The starting design, a nanobody, lay against a largely helical face of an ABM domain-containing protein from Alphaproteobacteria, held mainly by CDR3 with help from CDR1. Structures and effects here are all computed, and none rests on a binding measurement.

Target sequence: MIIITGKAVIEEKDREAFHPVALRQVTLSRTEPGCLTYGCYEDALERGTFLFYEEWKDQAAVDFHFQQTYCHEFMEAAGRLSSTKPVVTIRQVTGTETLG

Starting nanobody: QVQLVESGGGLVQAGGSLRLSCAASRRLPDGFAMAWFRQAPGKEREFVAKISLSDDSTTYGDSVKGRFTISRDKGKNTVYLQMDSLKPEDTAVYYCAAGPDIPGRDDDWLYVYWGQGTQVTVSS

The two are predicted to dock like this:
Amino acid sequence: MIIITGKAVIEEKDREAFHPVALRQVTLSRTEPGCLTYGCYEDALERGTFLFYEEWKDQAAVDFHFQQTYCHEFMEAAGRLSSTKPVVTIRQVTGTETLG
Amino acid sequence: QVQLVESGGGLVQAGGSLRLSCAASRRLPDGFAMAWFRQAPGKEREFVAKISLSDDSTTYGDSVKGRFTISRDKGKNTVYLQMDSLKPEDTAVYYCAAGPDIPGRDDDWLYVYWGQGTQVTVSS
Repeated sequence: MIIITGKAVIEEKDREAFHPVALRQVTLSRTEPGCLTYGCYEDALERGTFLFYEEWKDQAAVDFHFQQTYCHEFMEAAGRLSSTKPVVTIRQVTGTETLG
Repeated sequence: QVQLVESGGGLVQAGGSLRLSCAASRRLPDGFAMAWFRQAPGKEREFVAKISLSDDSTTYGDSVKGRFTISRDKGKNTVYLQMDSLKPEDTAVYYCAAGPDIPGRDDDWLYVYWGQGTQVTVSS
């Protein structure tokens, strides 16, 4: 299992443009057979700070995701609309324990 | 799992040449690009060059345009950086990277696979 997180900071003036781009990315990504989880979340204390949290089945799923045209469009838009350089992190999961 | 392995770094006199290689452990998707970045001590990572895996189109950073050439061998999943007319300012760790090819953008955060880097030192 592979976890990808992406963080972007969107200024107030760009929120209206960002919302449909984020919605499309989340909606289409969730339809991919290899997508286990895909969500977009705003920081509770820092308005405009968005976290994309993604879980992928394996490397083939990640490779397929990054080939999608809608994903390329999202990456272009996120770079253009973010006031700071987006931070993207990819983690290989070696174990999982679920509590509660 | 995709691994990128750089080779060809070393010490060279100013005005000299080096050729870097980057081998990918698997064939990358056609919608990807492979790129070279470099980082000198105390500086931010700088874009050097990229090549599209779909049509072999190339892009160069302003500081290397005309002196460096990126190319690839499709059969070996390998990208090359020919570096000519080297200057002391080219001294850095050179990193191979791969990710979705986003036209008009060369930001490092767009690259999802990275090599460990190879040192290039240009003495005056």

Numbering runs sequentially along each chain, without an antibody scheme. In CDR3, Pro100, Ile102, Trp109, Leu110 and Val112 covered a patch around the target's Phe66 and Met75, with Asp108 and Tyr113 making polar links at its edges. CDR1 reached the target's Phe66 and Gln67. This design was the first reference, replaced only if a variant outranked it.

Trial 1 was D101G+L110F, both in CDR3. Asp101 had grazed the target's His72, and Leu110 had rested on Met75. The variant ranked lower and had no reliable docked position. Glycine may have loosened the loop, or the phenyl ring may have fitted poorly against the methionine.

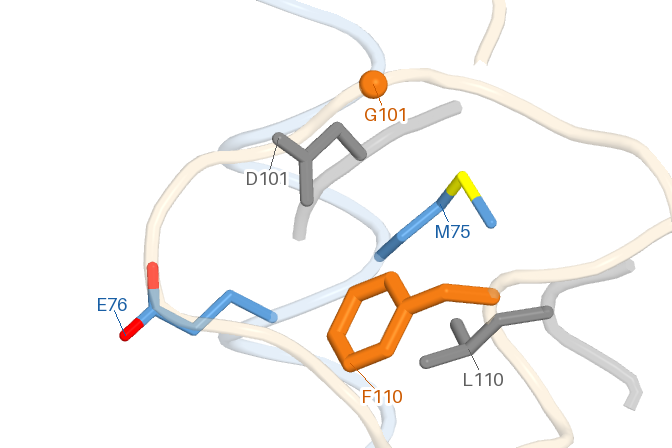
D101G and L110F near the target's Met75 and Glu76, with old side chains gray, new ones orange and target residues blue. These views use one predicted model apiece and draw its polar contacts as dashes; the description keeps to bonds found in a majority of the models.

Trial 2, G31Y+Y113F, changed a CDR1 glycine that brushed the target's His72 and a CDR3 tyrosine hydrogen-bonded to Asp63. Predicted affinity fell sharply, and the binding mode became uncertain. Either added bulk in CDR1 or the missing hydroxyl could have been responsible.

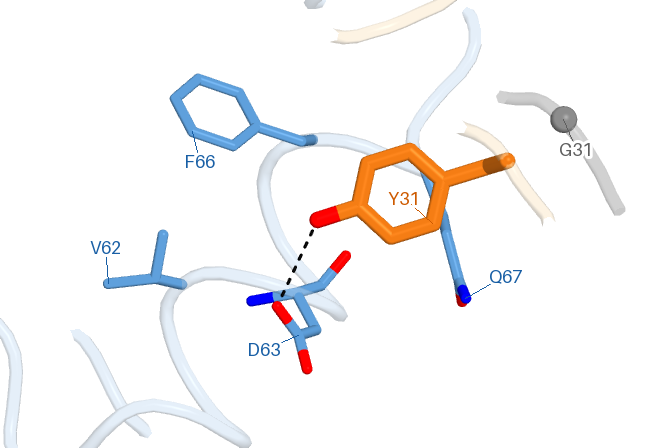
G31Y beside the target's Val62, Asp63, Phe66 and Gln67.

In trial 3, P29L+R105Y+D108W replaced residues that had met the target's Gln67, Gly79 and Lys85, respectively, the last through a salt bridge. It scored far below the reference, with no trustworthy complex. Tryptophan cannot pair with lysine as a carboxylate does, although losing CDR1's rigid proline may also have mattered.

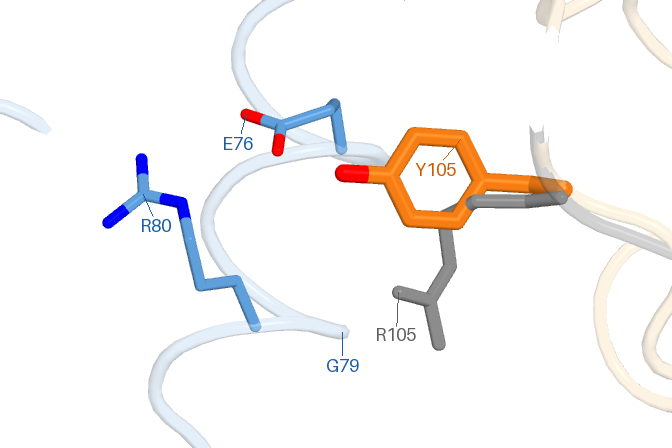
R105Y, overlaid on the reference pose, near the target's Glu76, Gly79 and Arg80.

Trial 4 tested P100F+L110V+V112T. Pro100 had sat against the target's Phe66, His72 and Met75, Leu110 against Met75, and Val112 against Phe66. The combination was computed to be strongly unfavorable and could not be placed with confidence. Shortening the leucine and making the valine polar could have weakened the hydrophobic cover, but the mutations were not separated.

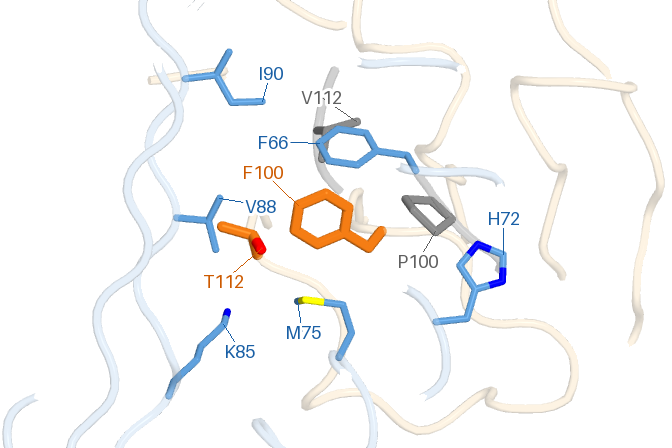
P100F and V112T among the target's Phe66, His72, Met75, Lys85, Val88 and Ile90.

Trial 5 was D30N+D108P+Y113F. Asp30 in CDR1 had no lasting contact, while Asp108 and Tyr113 held the links to the target's Lys85 and Asp63. The modelled interface deteriorated badly, leaving no dependable pose. Neither link could survive these substitutions, and proline may also have distorted CDR3.

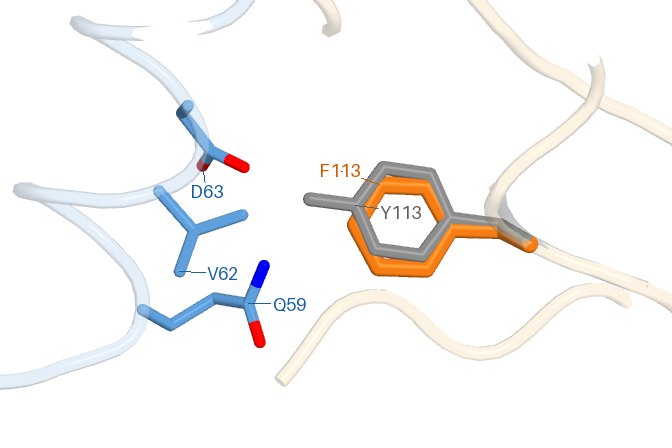
Y113F, overlaid on the reference pose, by the target's Gln59, Val62 and Asp63.

P29L+Y113R, in trial 6, altered the proline against the target's Gln67 and the tyrosine bonded to Asp63. It ranked much lower. Arginine might in principle pair with that aspartate, but no convincing complex emerged, perhaps because two shape-constrained side chains had become flexible ones.

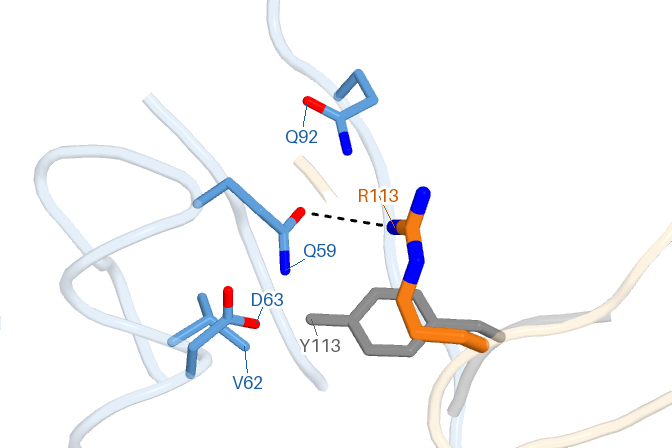
Y113R with the target's Gln59, Val62, Asp63 and Gln92.

Trial 7 combined G31Y+P100F+R105D. Gly31 had skimmed the target's His72, Pro100 had touched Phe66, His72 and Met75, and Arg105 had lain over Gly79. Predicted affinity fell steeply, and the docking was unresolved. Tyrosine may have crowded CDR1, or the new aspartate may have been repelled by the target's nearby Glu76.

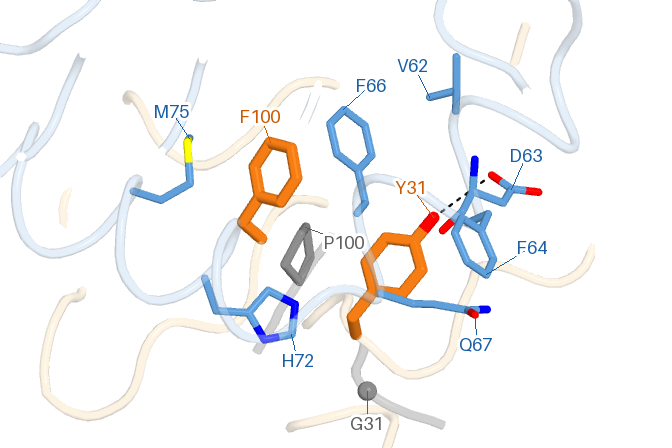
G31Y and P100F near the target's Asp63, Phe66, Gln67, His72 and Met75.

Trial 8, G31V+D101N+Y113S, changed two residues at the fringe of the target's His72, along with the tyrosine at Asp63. The result scored far below the reference and lacked a credible pose. Serine keeps a hydroxyl but has neither tyrosine's reach nor its ring, and valine may have restricted the CDR1 backbone.

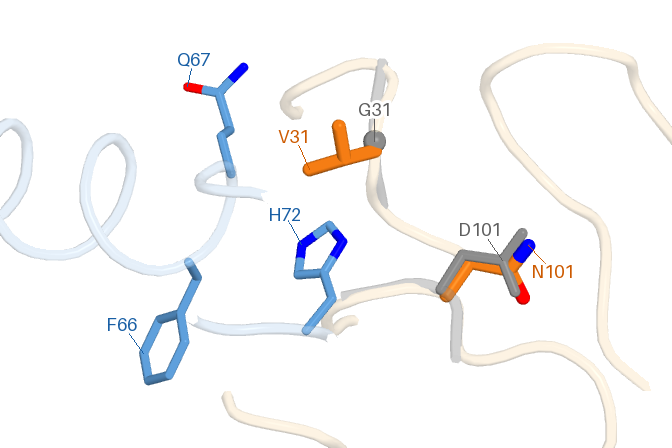
G31V and D101N, overlaid on the reference pose, by the target's Phe66, Gln67 and His72.

Trial 9 introduced F32M+W109H+Y113K. Phe32 in CDR1 had contacted the target's Phe66 and Gln67, Trp109 had spanned Met75, Gly79, Lys85, Pro86 and Val88, and Tyr113 had bonded to Asp63. The modelled interface deteriorated severely, with no settled orientation. Much aromatic surface went at once, and histidine probably could not fill the indole's place.

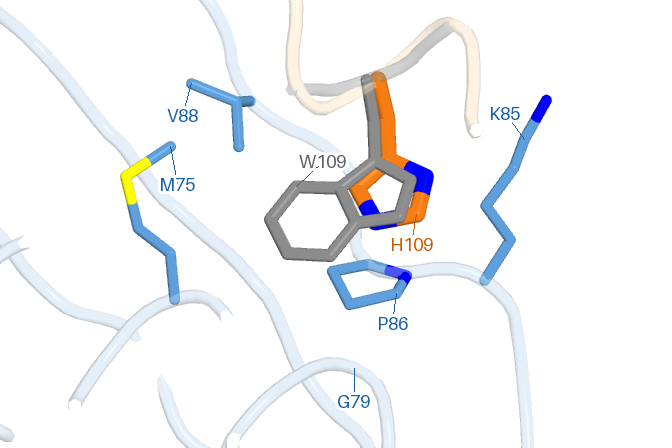
W109H, overlaid on the reference pose, among the target's Met75, Gly79, Lys85, Pro86 and Val88.

In trial 10, D30S+I102S changed an aspartate with no regular partner and the CDR3 isoleucine lying across the target's His72, Met75 and Glu76. This ranked far lower, without a reliable complex. Losing the isoleucine's nonpolar cover of the helix seemed the likelier cause.

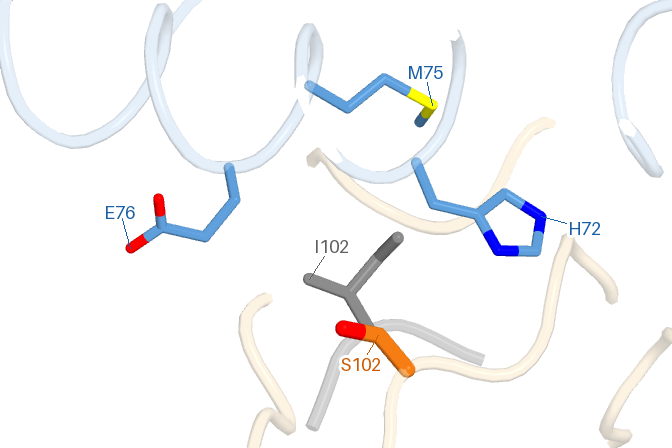
I102S against the target's His72, Met75 and Glu76.

Trial 11, I102T+R105N, replaced that same isoleucine and the arginine over the target's Gly79. It was computed to be very unfavorable, and its placement was uncertain. Threonine retains isoleucine's branching, so length and hydrophobicity may have counted for more, though the asparagine also removed a positive charge.

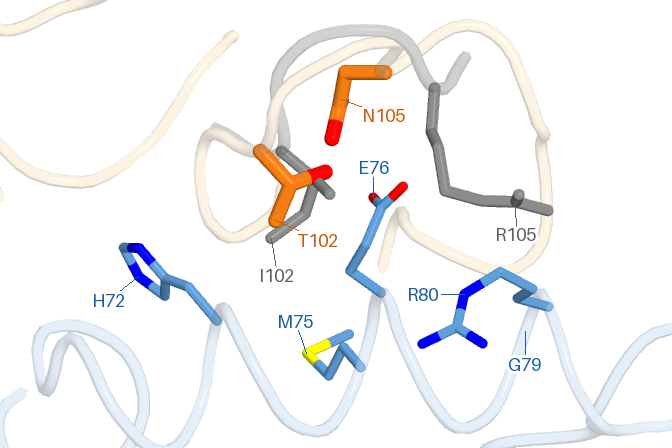
I102T and R105N along the target's His72, Met75, Glu76, Gly79 and Arg80.

Trial 12 was I102F+D108N+Y113F, at the isoleucine on the target's helix and the partners of Lys85 and Asp63. Predicted affinity fell a long way, and no pose could be trusted. The ring at 102 may have been too bulky, but the lost charge and hydroxyl were equally plausible causes.

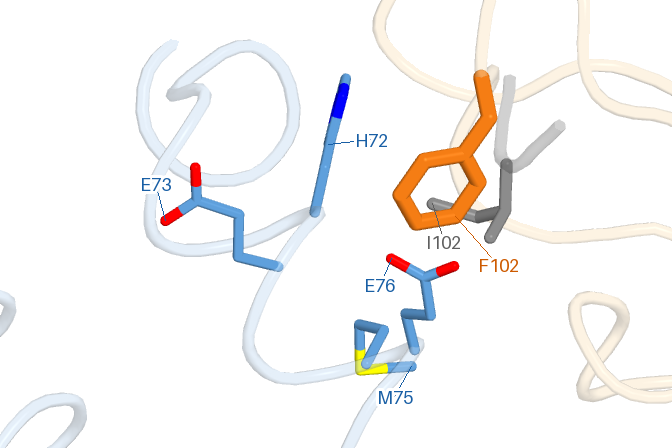
I102F beside the target's His72, Glu73, Met75 and Glu76.

For trial 13, P100N+R105D changed the proline against the target's Phe66, His72 and Met75 and the arginine at Gly79. The variant scored well below the reference, with no well-defined complex. An amide probably suited this largely nonpolar site poorly, and the charge reversal may have added to the cost.

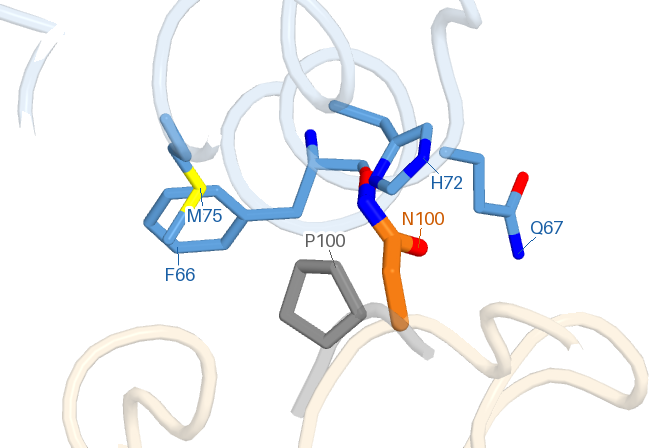
P100N with the target's Phe66, Gln67, His72 and Met75.

Trial 14 paired S54D+P100F. Ser54 in CDR2 made no persistent contact, and Pro100 again started against the target's Phe66, His72 and Met75. Predicted affinity rose markedly, and this became the reference. Phe100 kept the proline's neighbors and also reached Cys71, while Asp54 stayed clear of the target. In CDR1, Arg26 gained the target's Gln59, and Pro29 gained Asp63 and Phe66. Tyr113 lost its hydrogen bond to Asp63, so that particular bond was evidently dispensable.

The ring probably filled the hydrophobic site more completely, although a contribution from S54D could not be excluded. P100F had also been present in trials 4 and 7, which suggested that its companions there had masked any benefit.

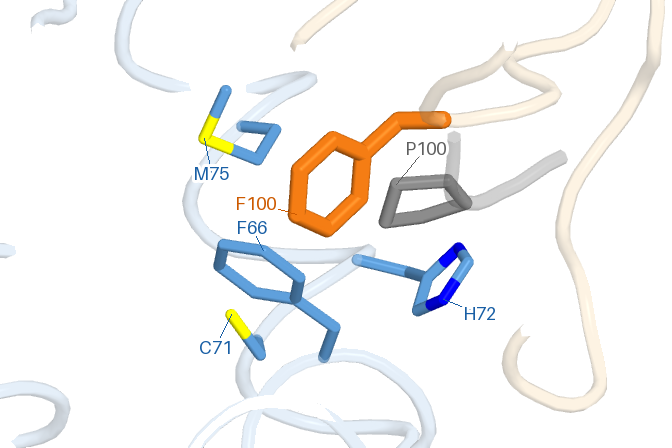
P100F among the target's Phe66, Cys71, His72 and Met75.

Trial 15 added I102L+R105K+D106V to the new reference. There, Ile102 touched the target's His72 and Glu76 but no longer Met75, Arg105 lay on Gly79, and Asp106 had no consistent partner. The modelled interface improved, and all three mutations were carried forward. Leu102 restored the Met75 contact while keeping the others, whereas neither Lys105 nor Val106 steadily engaged the target. Leucine's different branching may have fitted the shifted interface better, though effects on loop shape or charge were also possible.

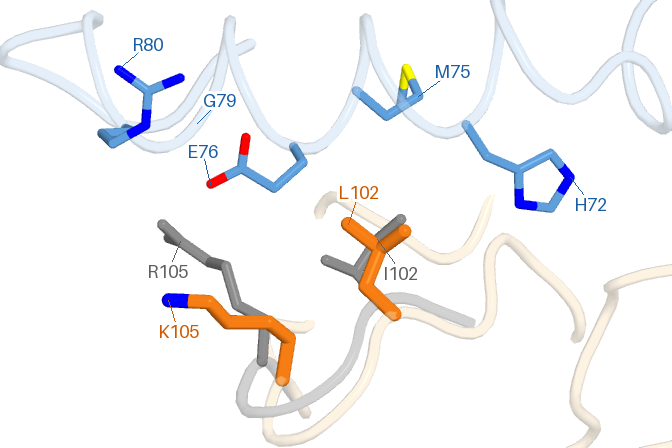
I102L and R105K along the target's His72, Met75, Glu76, Gly79 and Arg80.

Trial 16 was D30R+F100W+L102I. Asp30 now lightly touched the target's Phe66, Gln67 and His72. Phe100 contacted Phe66, Cys71, His72 and Met75, and Leu102 contacted His72, Met75 and Glu76. The variant ranked lower, so the reference stayed. Arg30 settled against Gln67, Trp100 hydrogen-bonded to the Phe66 backbone, and Val112 picked up Val88. However, Trp100 lost Cys71 and Ile102 lost His72. The larger indole may have seated less deeply, with the new contacts failing to make up for poorer packing.

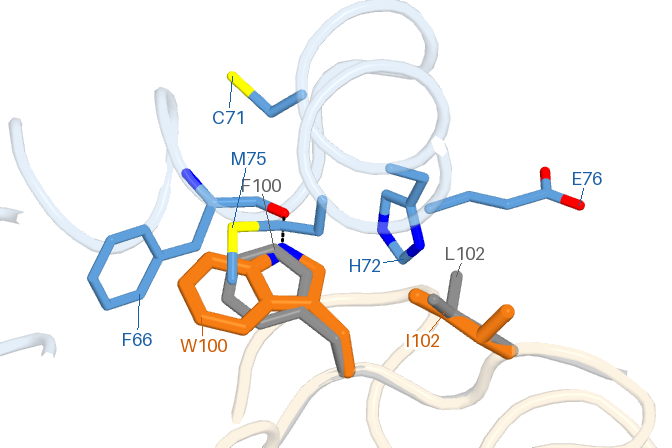
F100W and L102I by the target's Phe66, Cys71, His72, Met75 and Glu76.

The best design overall was that of trial 15, carrying S54D+P100F+I102L+R105K+D106V. It ranked far above the start and had a confidently predicted interface.

Final nanobody: QVQLVESGGGLVQAGGSLRLSCAASRRLPDGFAMAWFRQAPGKEREFVAKISLDDDSTTYGDSVKGRFTISRDKGKNTVYLQMDSLKPEDTAVYYCAAGFDLPGKVDDWLYVYWGQGTQVTVSS

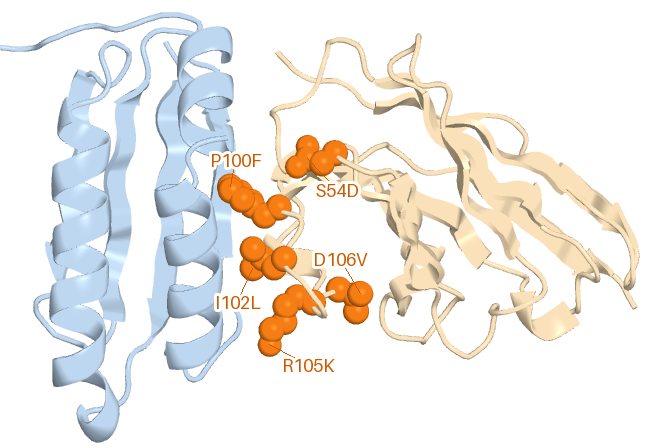
The final complex, with the target pale blue, the binder pale orange and side chains differing from the start as orange spheres.

For this target, the predictions favored close hydrophobic packing around its Phe66 and Met75. The binder did best with phenylalanine at 100, reaching Cys71, and leucine at 102, lying across His72, Met75 and Glu76. Pro29, Phe32, Val112 and Tyr113 surrounded the target's Phe66, the last two extending to Ile90, while Trp109 and Leu110 covered Met75. Polar pairs lined the rim: the binder's Asp108 with Lys85, Arg26 with Asp63, and Tyr113 with Gln59.

The predictions disfavored variants with small polar residues at 100 or 102, a larger ring than phenylalanine at 100, an aromatic at 102, bulk at 31, or loss of the positive charge at 105. Every variant replacing Asp108, Trp109, Leu110 or Tyr113 also ranked lower. Since mutations always came in groups, these preferences remained inferences, with the clearest support going to well-fitted nonpolar side chains at the center and charged or hydrogen-bonding ones around them.